# Fitting a nanobody to an AraC family regulator

This site on a bacterial AraC family transcriptional regulator poses a problem of mixed chemistry. Its helices set greasy methionines and leucines among charged side chains, and a binder must cover the former without stranding the latter away from water.

Target sequence: MANARMKLFLRYIHDHYTEHISLADIAKSANVSESETLRCFKLCMQMTPYRYLLELRLERAAKLLRETDEPVTNIADMVGFSQVSYFGKCFKTKTGYSPKEYRE

Starting nanobody: QVQLQESGGGLVQAGGSLRLSCAASGYTLSLLRMGWYRQAPGKEREFVAAITIAGDTNYADSVKGRFTISRDNAKNTVYLQMNSLKPEDTAVYYCAASFSLIGRFDYWGQGTQVTVSS

Computed backbone of the complex, before any changes:
């Protein structure tokens, strides 16, 4: 059932988002194929697993920006981005603010 | 298509309480980020509260400590408990939803009027 599988997928992503996650890892969390995983995400969330992971990392970064004094470069690494410039671009695209602006 | 319907607004004396409800249809609420906004006459719509898929909450400074957002996934409903109401809280209150975990809200209800008299 797509909703029950979706809960397993989301639990896995939320538990591991700071690490490298493959589609195969997500699929394995509910013991289904990669194709079924993609179908479930499209049906239930109207987005890809990759987009969900990106948005989760950005949401967690937004929380850290407001709640801590961590440097922006450290926050990018803490939430699973390997490049701070890409983090900054994605963050601004989704929130309308750079990480520095969001903190102020 | 997500559809949202607010209820529970009305007239209340300053210092009183109201609970607003927002029923979602056309989609399960548990997979949506939900929020409340308000708009007073002649002013821009402003943020009040939001709740993430994970249950994390966020509030505007003007309502912290007085308002509580919550959700009941079994009833497909999100609530705004408003305590210690002030005349400045008078507004049309809007429920909002999004599939996105961050950024703007995509779906909006029609609004419910809250009027706080002194």
């Amino acid at each position: 059932m797509a909703n029950a599988r979706m809960k397993l997928f989301l639990r896995y992503i939320h538990d591991h988002y700071t690490e490298h996650i493959s589609l195969a890892d997500i699929a394995k969390s509910a013991n289904v194929s990669e194709s079924e995983t993609l179908r479930c995400f499209k049906l239930c969330m109207q987005m890809t697993p990759y987009r969900y992971l990106l948005e989760l990392r950005l949401e967690r970064a937004a929380k850290l920006l407001r709640e801590t004094d961590e440097p922006v470069t450290n926050i990018a690494d803490m939430v699973g981005f390997s490049q701070v410039s890409y983090f900054g671009k994605c963050f601004k695209t989704k929130t309308g603010y750079s990480p520095k602006e969001y903190r102020e | 298509q997500v559809q949202l319907q607010e209820s529970g607004g009305g007239l209340v004396q300053a210092g009183g309480s109201l609970r607003l409800s927002c029923a979602a249809s056309g989609y399960t609420l548990s997979l949506l980020r939900m929020g409340w906004y308000r708009q007073a006459p002649g002013k821009e719509r402003e943020f009040v509260a939001a709740i993430t898929i994970a249950g994390d909450t966020n509030y505007a400074d003007s309502v912290k400590g007085r308002f509580t957002i919550s959700r009941d996934n079994a009833k497909n409903t999100v609530y705004l408990q408003m305590n210690s109401l002030k005349p400045e809280d008078t507004a049309v209150y809007y429920c909002a939803a999004s599939f996105s975990l961050i950024g703007r809200f995509d779906y909006w209800g029609q609004g419910t009027q809250v009027t706080v008299s002194s």

All structures and binding outcomes here are computed by a model, not measured. Numbering runs sequentially along each chain, without an antibody scheme. Each round edits the incumbent, the best nanobody so far, and the residues that an edited position touches belong to the target.

## Round 1

We try lysine in place of Leu31, which rests on the target's Met45 from CDR1, and glutamate in place of Asp56, which pairs with Arg60 near the like-charged Glu59. The model suggests that these edits leave affinity far lower. No reliable pose emerges. Charge may suit the methionine surface poorly, but either edit could be responsible.

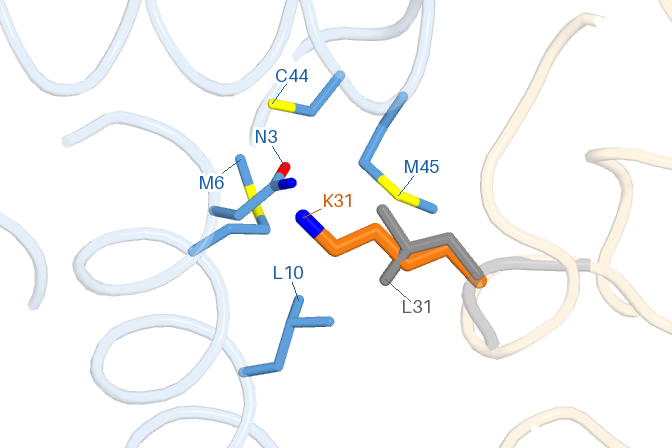
Lysine at 31 on the earlier pose, near Met6, Leu10 and Met45, with the old side chain gray, the new orange and target residues blue. Only one of the repeated predictions is pictured each time, with dashes for its possible hydrogen bonds; the discussion ignores those that don't recur across predictions.

## Round 2

In CDR3, isoleucine goes in place of Phe99, which covers Met45 and Gln46, and valine in place of Leu101, which meets Tyr52, Glu55 and Leu56. Where these edits are made, predicted affinity plunges. The model cannot place the binder confidently, perhaps because smaller, beta-branched side chains fail to reach those surfaces.

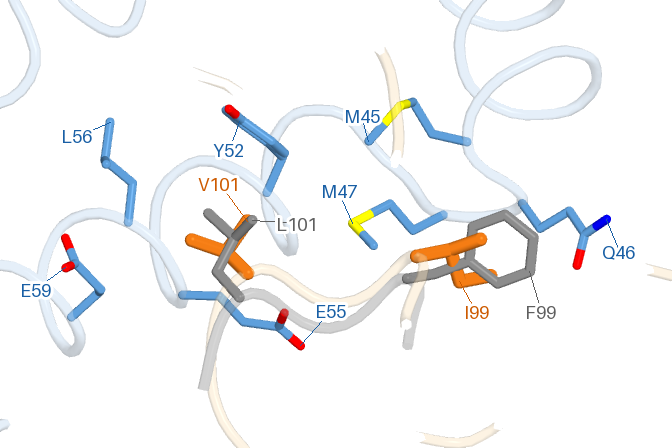
Isoleucine at 99 and valine at 101, with target Met45, Gln46, Tyr52 and Leu56.

## Round 3

Next come methionine in place of Ile102, which lies against Leu58, Glu59, Lys94 and Thr95, and asparagine in place of Tyr107, which grazes Gln46. If you make these edits, modelled binding goes down sharply. The pose becomes uncertain. Ile102 had more contact to lose, though the effects cannot be separated.

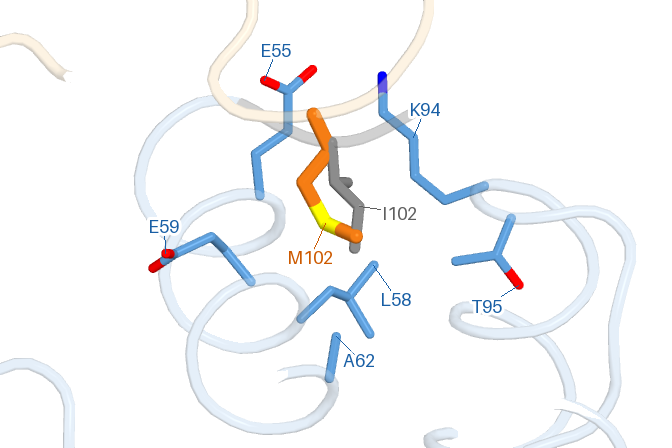
Methionine at 102, with target Leu58, Glu59, Lys94 and Thr95.

## Round 4

Here the edit is isoleucine in place of Leu31, the neighbor of the target's Met45. The model suggests that this leaves affinity lower. Isoleucine still meets Met45, but the binder's Tyr27 gives up its packing and backbone hydrogen bond with Cys44 and bonds to Gln46 instead. Branching nearer the backbone may disturb how CDR1 sits.

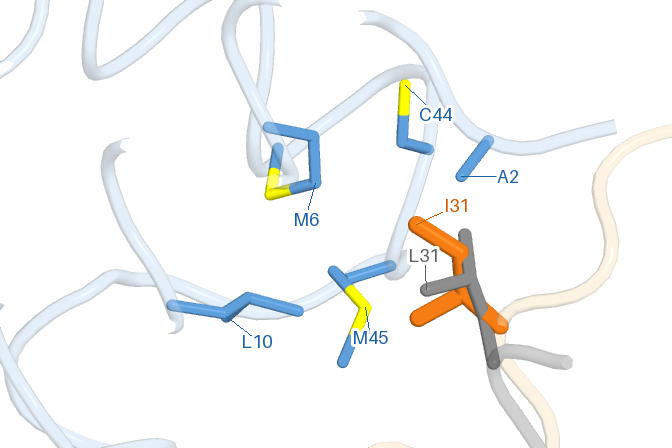
Isoleucine at 31, with target Leu10, Cys44 and Met45.

## Round 5

We test arginine in place of Phe99, whose ring lies over Met45 and Gln46. With this edit, predicted affinity falls. Arginine hydrogen-bonds to Gln46 but no longer packs against either residue. An exposed polar bond probably cannot repay the lost nonpolar contact.

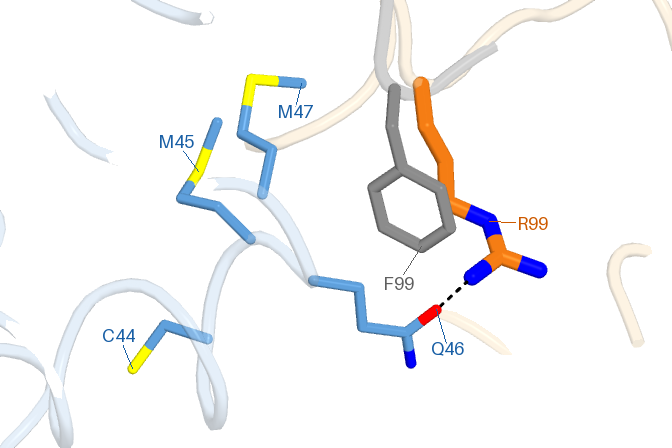
Arginine at 99, with target Met45 and Gln46.

## Round 6

Methionine goes in place of both Phe99, on Met45 and Gln46, and Tyr107, at the edge of Gln46. Make these edits and computed binding goes down. Met99 keeps only Gln46, while Met107 makes no lasting contact. As with arginine, uncovering the target's Met45 is a plausible cost.

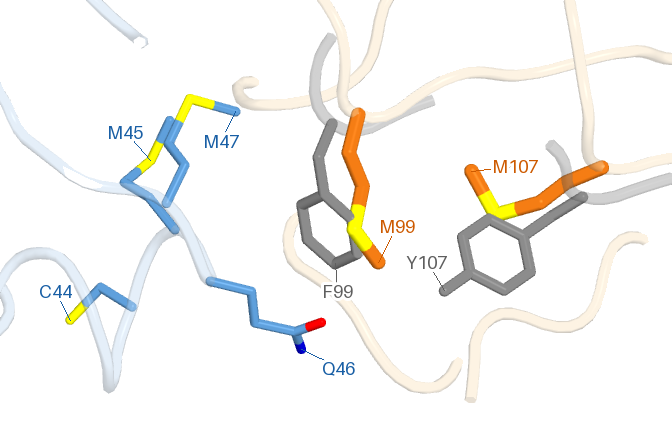
Methionines at 99 and 107, with target Met45 and Gln46.

## Round 7

This round puts tryptophan in place of Leu31, on Met45, and phenylalanine in place of Ser100, which brushes Met47 and Glu55. The model suggests that the pair leaves affinity lower.

Trp31 hydrogen-bonds to Asn3 and spreads over it, Met6, Leu10, Cys44 and Met45, while Phe100 presses on Met47 and Glu55. However, the binder's Asp56 loses its salt bridge to Arg60. The added bulk may shift the binder, so more contact need not mean a better fit.

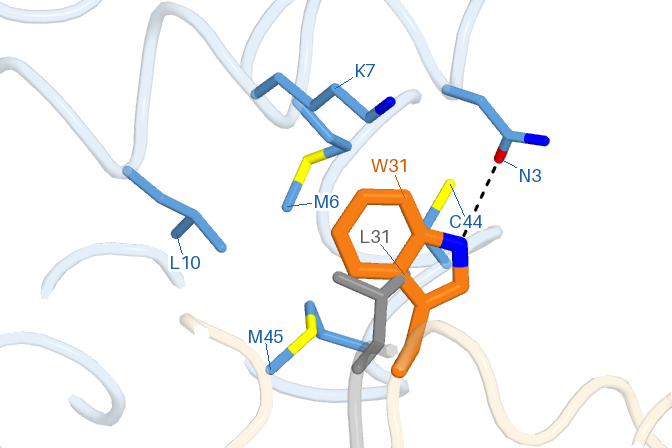
Tryptophan at 31, with target Asn3, Met6, Leu10, Cys44 and Met45.

## Round 8

We try proline in place of Ile102, which touches Leu58, Glu59, Lys94 and Thr95. Where this edit is made, predicted affinity drops steeply. No dependable pose remains. Proline shortens the side chain's reach and constrains the backbone, and either could unseat CDR3.

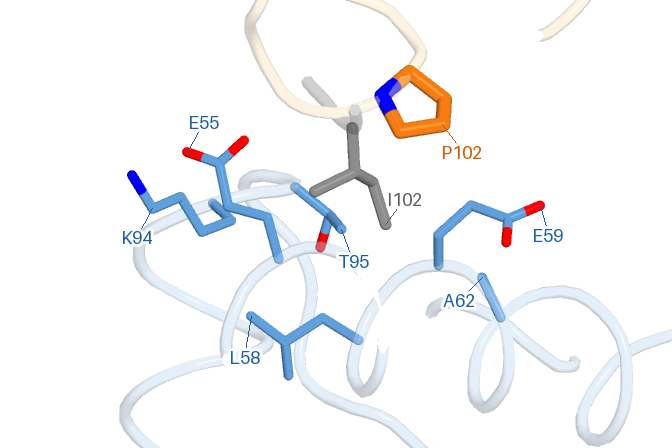
Proline at 102 on the earlier pose, with target Leu58, Glu59, Lys94 and Thr95.

## Round 9

The edit is glutamate in place of Ser30, a CDR1 residue with no stable partner. If you make it, modelled binding goes up, and this design becomes the incumbent. Glu30 lies along the target's Lys7 and forms a salt bridge with it. Its length and charge apparently add a contact without sacrificing another.

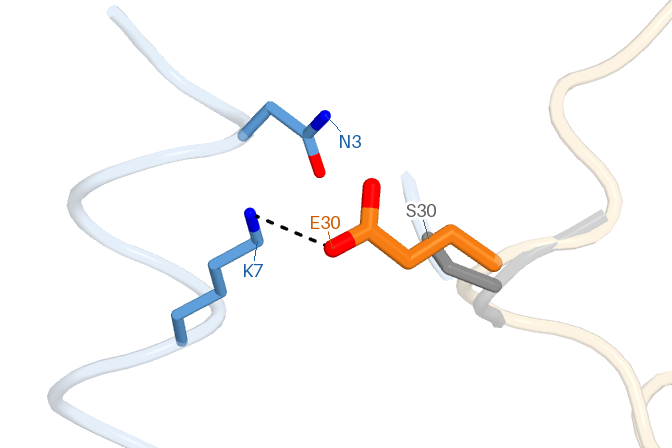
Glutamate at 30, with target Asn3 and Lys7.

## Round 10

Phenylalanine goes in place of Leu31, now touching Met6 and Met45, and serine in place of Thr52, which skims Glu59. The model suggests that these edits leave affinity higher, so both are carried forward.

Phe31 covers Asn3, Met6, Leu10, Cys44 and Met45, and the binder's Tyr27 gains a hydrogen bond to the backbone of Leu43. Ser52 has no regular partner. The ring plausibly fills this largely nonpolar patch with less bulk than tryptophan, although neither edit is tested alone.

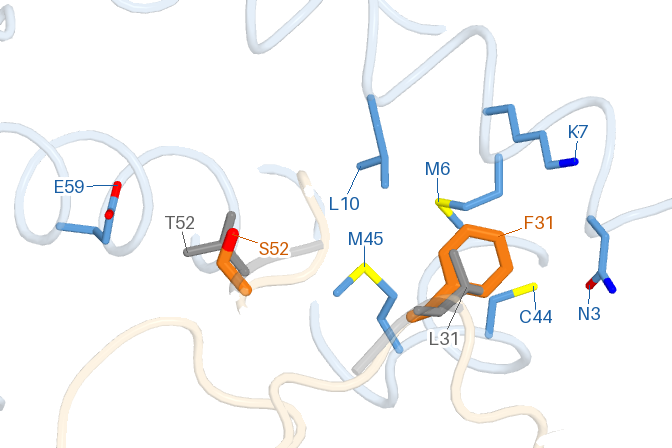
Phenylalanine at 31 and serine at 52, with target Met6, Leu10, Met45 and Glu59.

## Round 11

We test valine in place of Ile53, a CDR2 residue in faint contact with Met45 and Tyr52. With this edit, predicted affinity is roughly preserved, and the incumbent stays. Valine only grazes Leu10 and Tyr52, so the position seems peripheral.

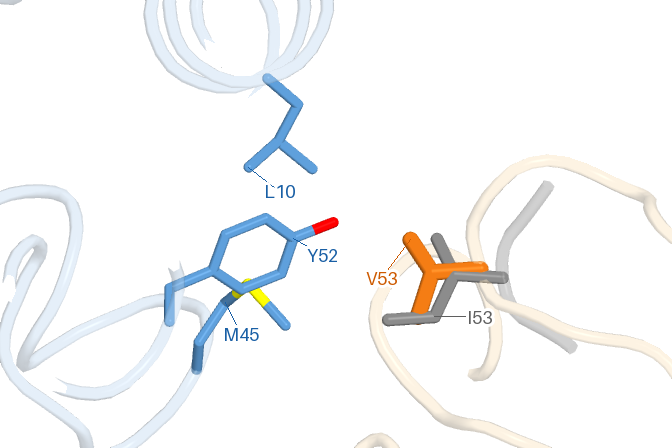
Valine at 53, with target Leu10, Met45 and Tyr52.

## Round 12

Isoleucine goes in place of Phe31, on the patch around Met6 and Met45, and arginine in place of Phe99, on Met45 and Gln46. Make both edits and computed binding goes far down. Ile31 merely brushes Cys44 and Arg99 Met47, while the binder's Tyr27 lets go of Leu43 and Cys44. Removing both rings from Met45 probably compounds the losses seen separately.

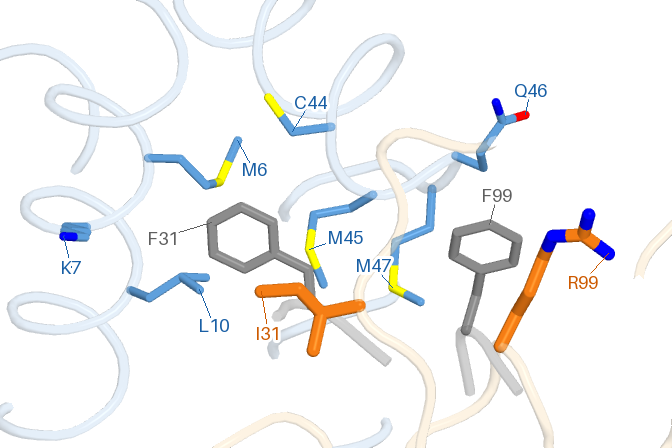
Isoleucine at 31 and arginine at 99, with target Cys44, Met45 and Met47.

## Round 13

Now we put histidine in place of Phe31, on that same patch, and aspartate in place of Ile102, against Leu58, Glu59 and Thr95. The model suggests that this leaves affinity much lower, with no trustworthy pose. Both edits make nonpolar contacts polar, and aspartate may also repel the target's Glu59.

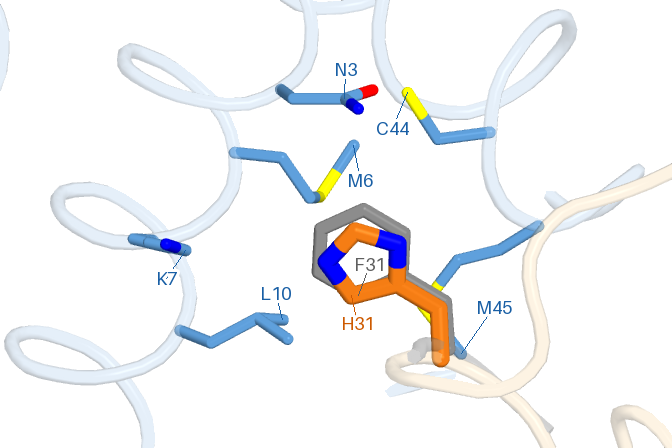
Histidine at 31 on the earlier pose, with target Met6, Leu10 and Met45.

## Round 14

The edits are methionine in place of Phe99, over Met45 and Gln46, and valine in place of Ile102, beside Leu58, Glu59 and Thr95. Where they are made, predicted affinity slips. Met99 again misses Met45, Val102 trades Thr95 for Lys94, and the binder's Tyr27 releases Leu43 and Cys44. The missing ring may matter again, but valine's share is unknown.

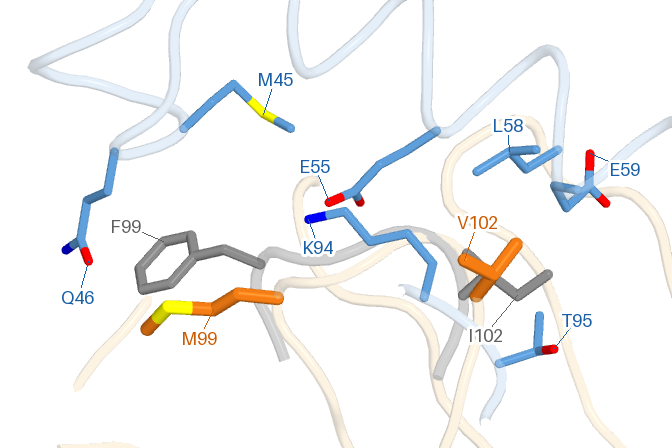
Methionine at 99 and valine at 102, with target Met45, Gln46, Leu58 and Lys94.

## Round 15

We try aspartate in place of the binder's Asn58, which has no consistent contact. If you make this edit, modelled binding stays about level, and the incumbent remains. Asp58 forms a salt bridge with the target's Arg66, while the binder's Tyr27 stops packing on Cys44. The two may cancel, or the exposed bridge may be worth little.

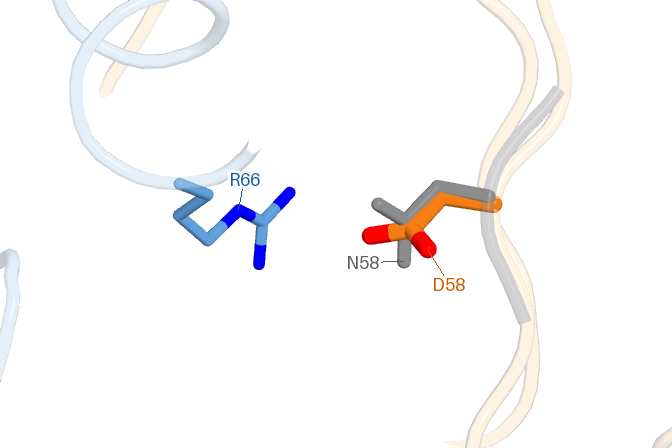
Aspartate at 58, with target Arg66.

## Round 16

Phenylalanine goes in place of Tyr27, which bonds to the Leu43 backbone and leans on Cys44, and aspartate in place of Leu101, which meets Tyr52, Glu55 and Leu56. The model suggests that affinity ends far lower, and it finds no convincing pose. Losing the hydroxyl could hurt, as could placing negative charge beside the target's Glu55.

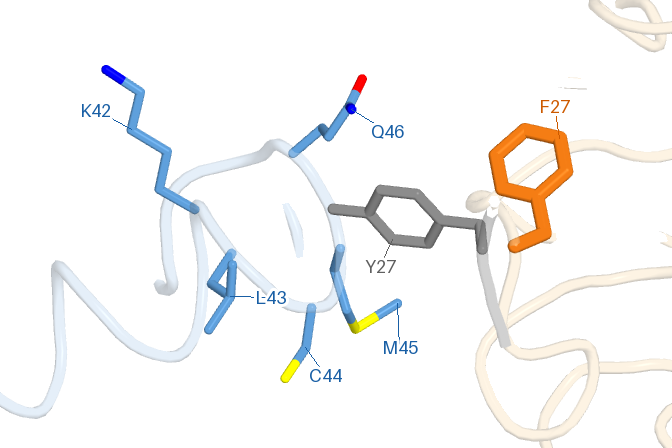
Phenylalanine at 27 on the earlier pose, with target Leu43, Cys44 and Gln46.

## Round 17

We put valine in place of Leu29 and asparagine in place of Arg104, neither of which holds a target contact. Where these edits are made, predicted affinity climbs, giving a new incumbent.

Neither new residue engages the target. Elsewhere, the binder's Phe31 adds Lys7, and its Tyr27 switches its hydrogen bond from Leu43 to Gln46. The loops may settle differently, but the contacts do not clearly explain the gain.

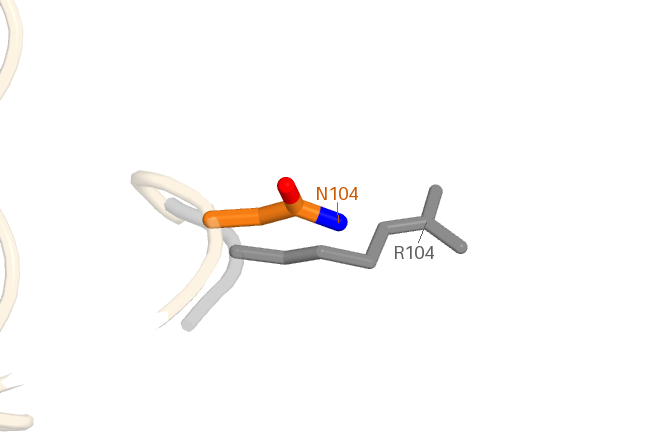
Asparagine at 104, with no target residue close enough to draw.

## Round 18

Asparagine goes in place of Tyr27, which packs and bonds with Gln46, and leucine in place of Ser100, now hydrogen-bonded to Arg51. Make these edits and computed binding goes down heavily. Asn27 bonds to the Cys44 backbone and Leu100 rests on Glu55, apparently poor substitutes for the ring's packing and the serine's bond.

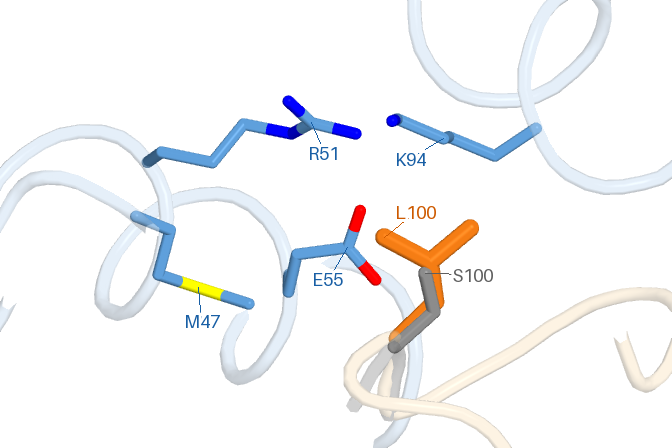
Leucine at 100, with target Met47, Arg51 and Glu55.

## What this target asks of a binder

The best design comes from round 17. It carries Val29, Glu30, Phe31, Ser52 and Asn104, has a confidently modelled interface, and is predicted to bind far better than the start.

Final nanobody: QVQLQESGGGLVQAGGSLRLSCAASGYTVEFLRMGWYRQAPGKEREFVAAISIAGDTNYADSVKGRFTISRDNAKNTVYLQMNSLKPEDTAVYYCAASFSLIGNFDYWGQGTQVTVSS

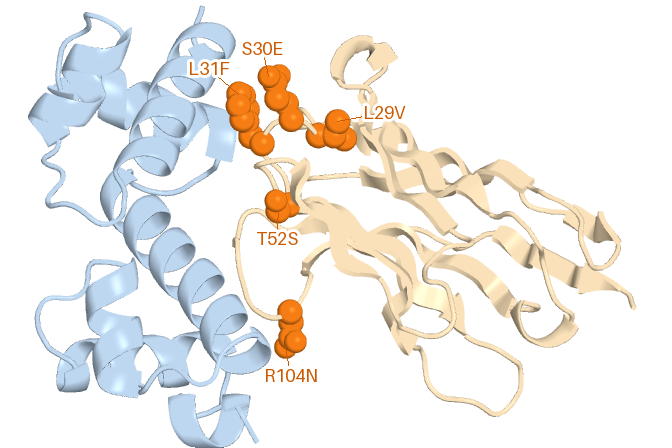
The final complex, with the target pale blue, the binder pale orange and changed side chains as orange spheres.

The predictions favor phenylalanines at binder positions 31 and 99, covering the target's Met45 and its neighbors, and glutamate at 30 to meet Lys7. They favor keeping Leu101 against the target's Tyr52, Glu55 and Leu56, and Ile102 against its Leu58, Glu59 and Thr95. Tyr27 offers Gln46 both packing and a hydrogen bond, while the small, polar Ser100 bonds to Arg51. Positions 53 and 58 tolerate the modest edits tried.

The predictions disfavor isoleucine at 31, losing the ring at 99 and proline at 102. On evidence from paired edits only, they also caution against charge at 31, 101 or 102, bulk at 100 and replacing Tyr27.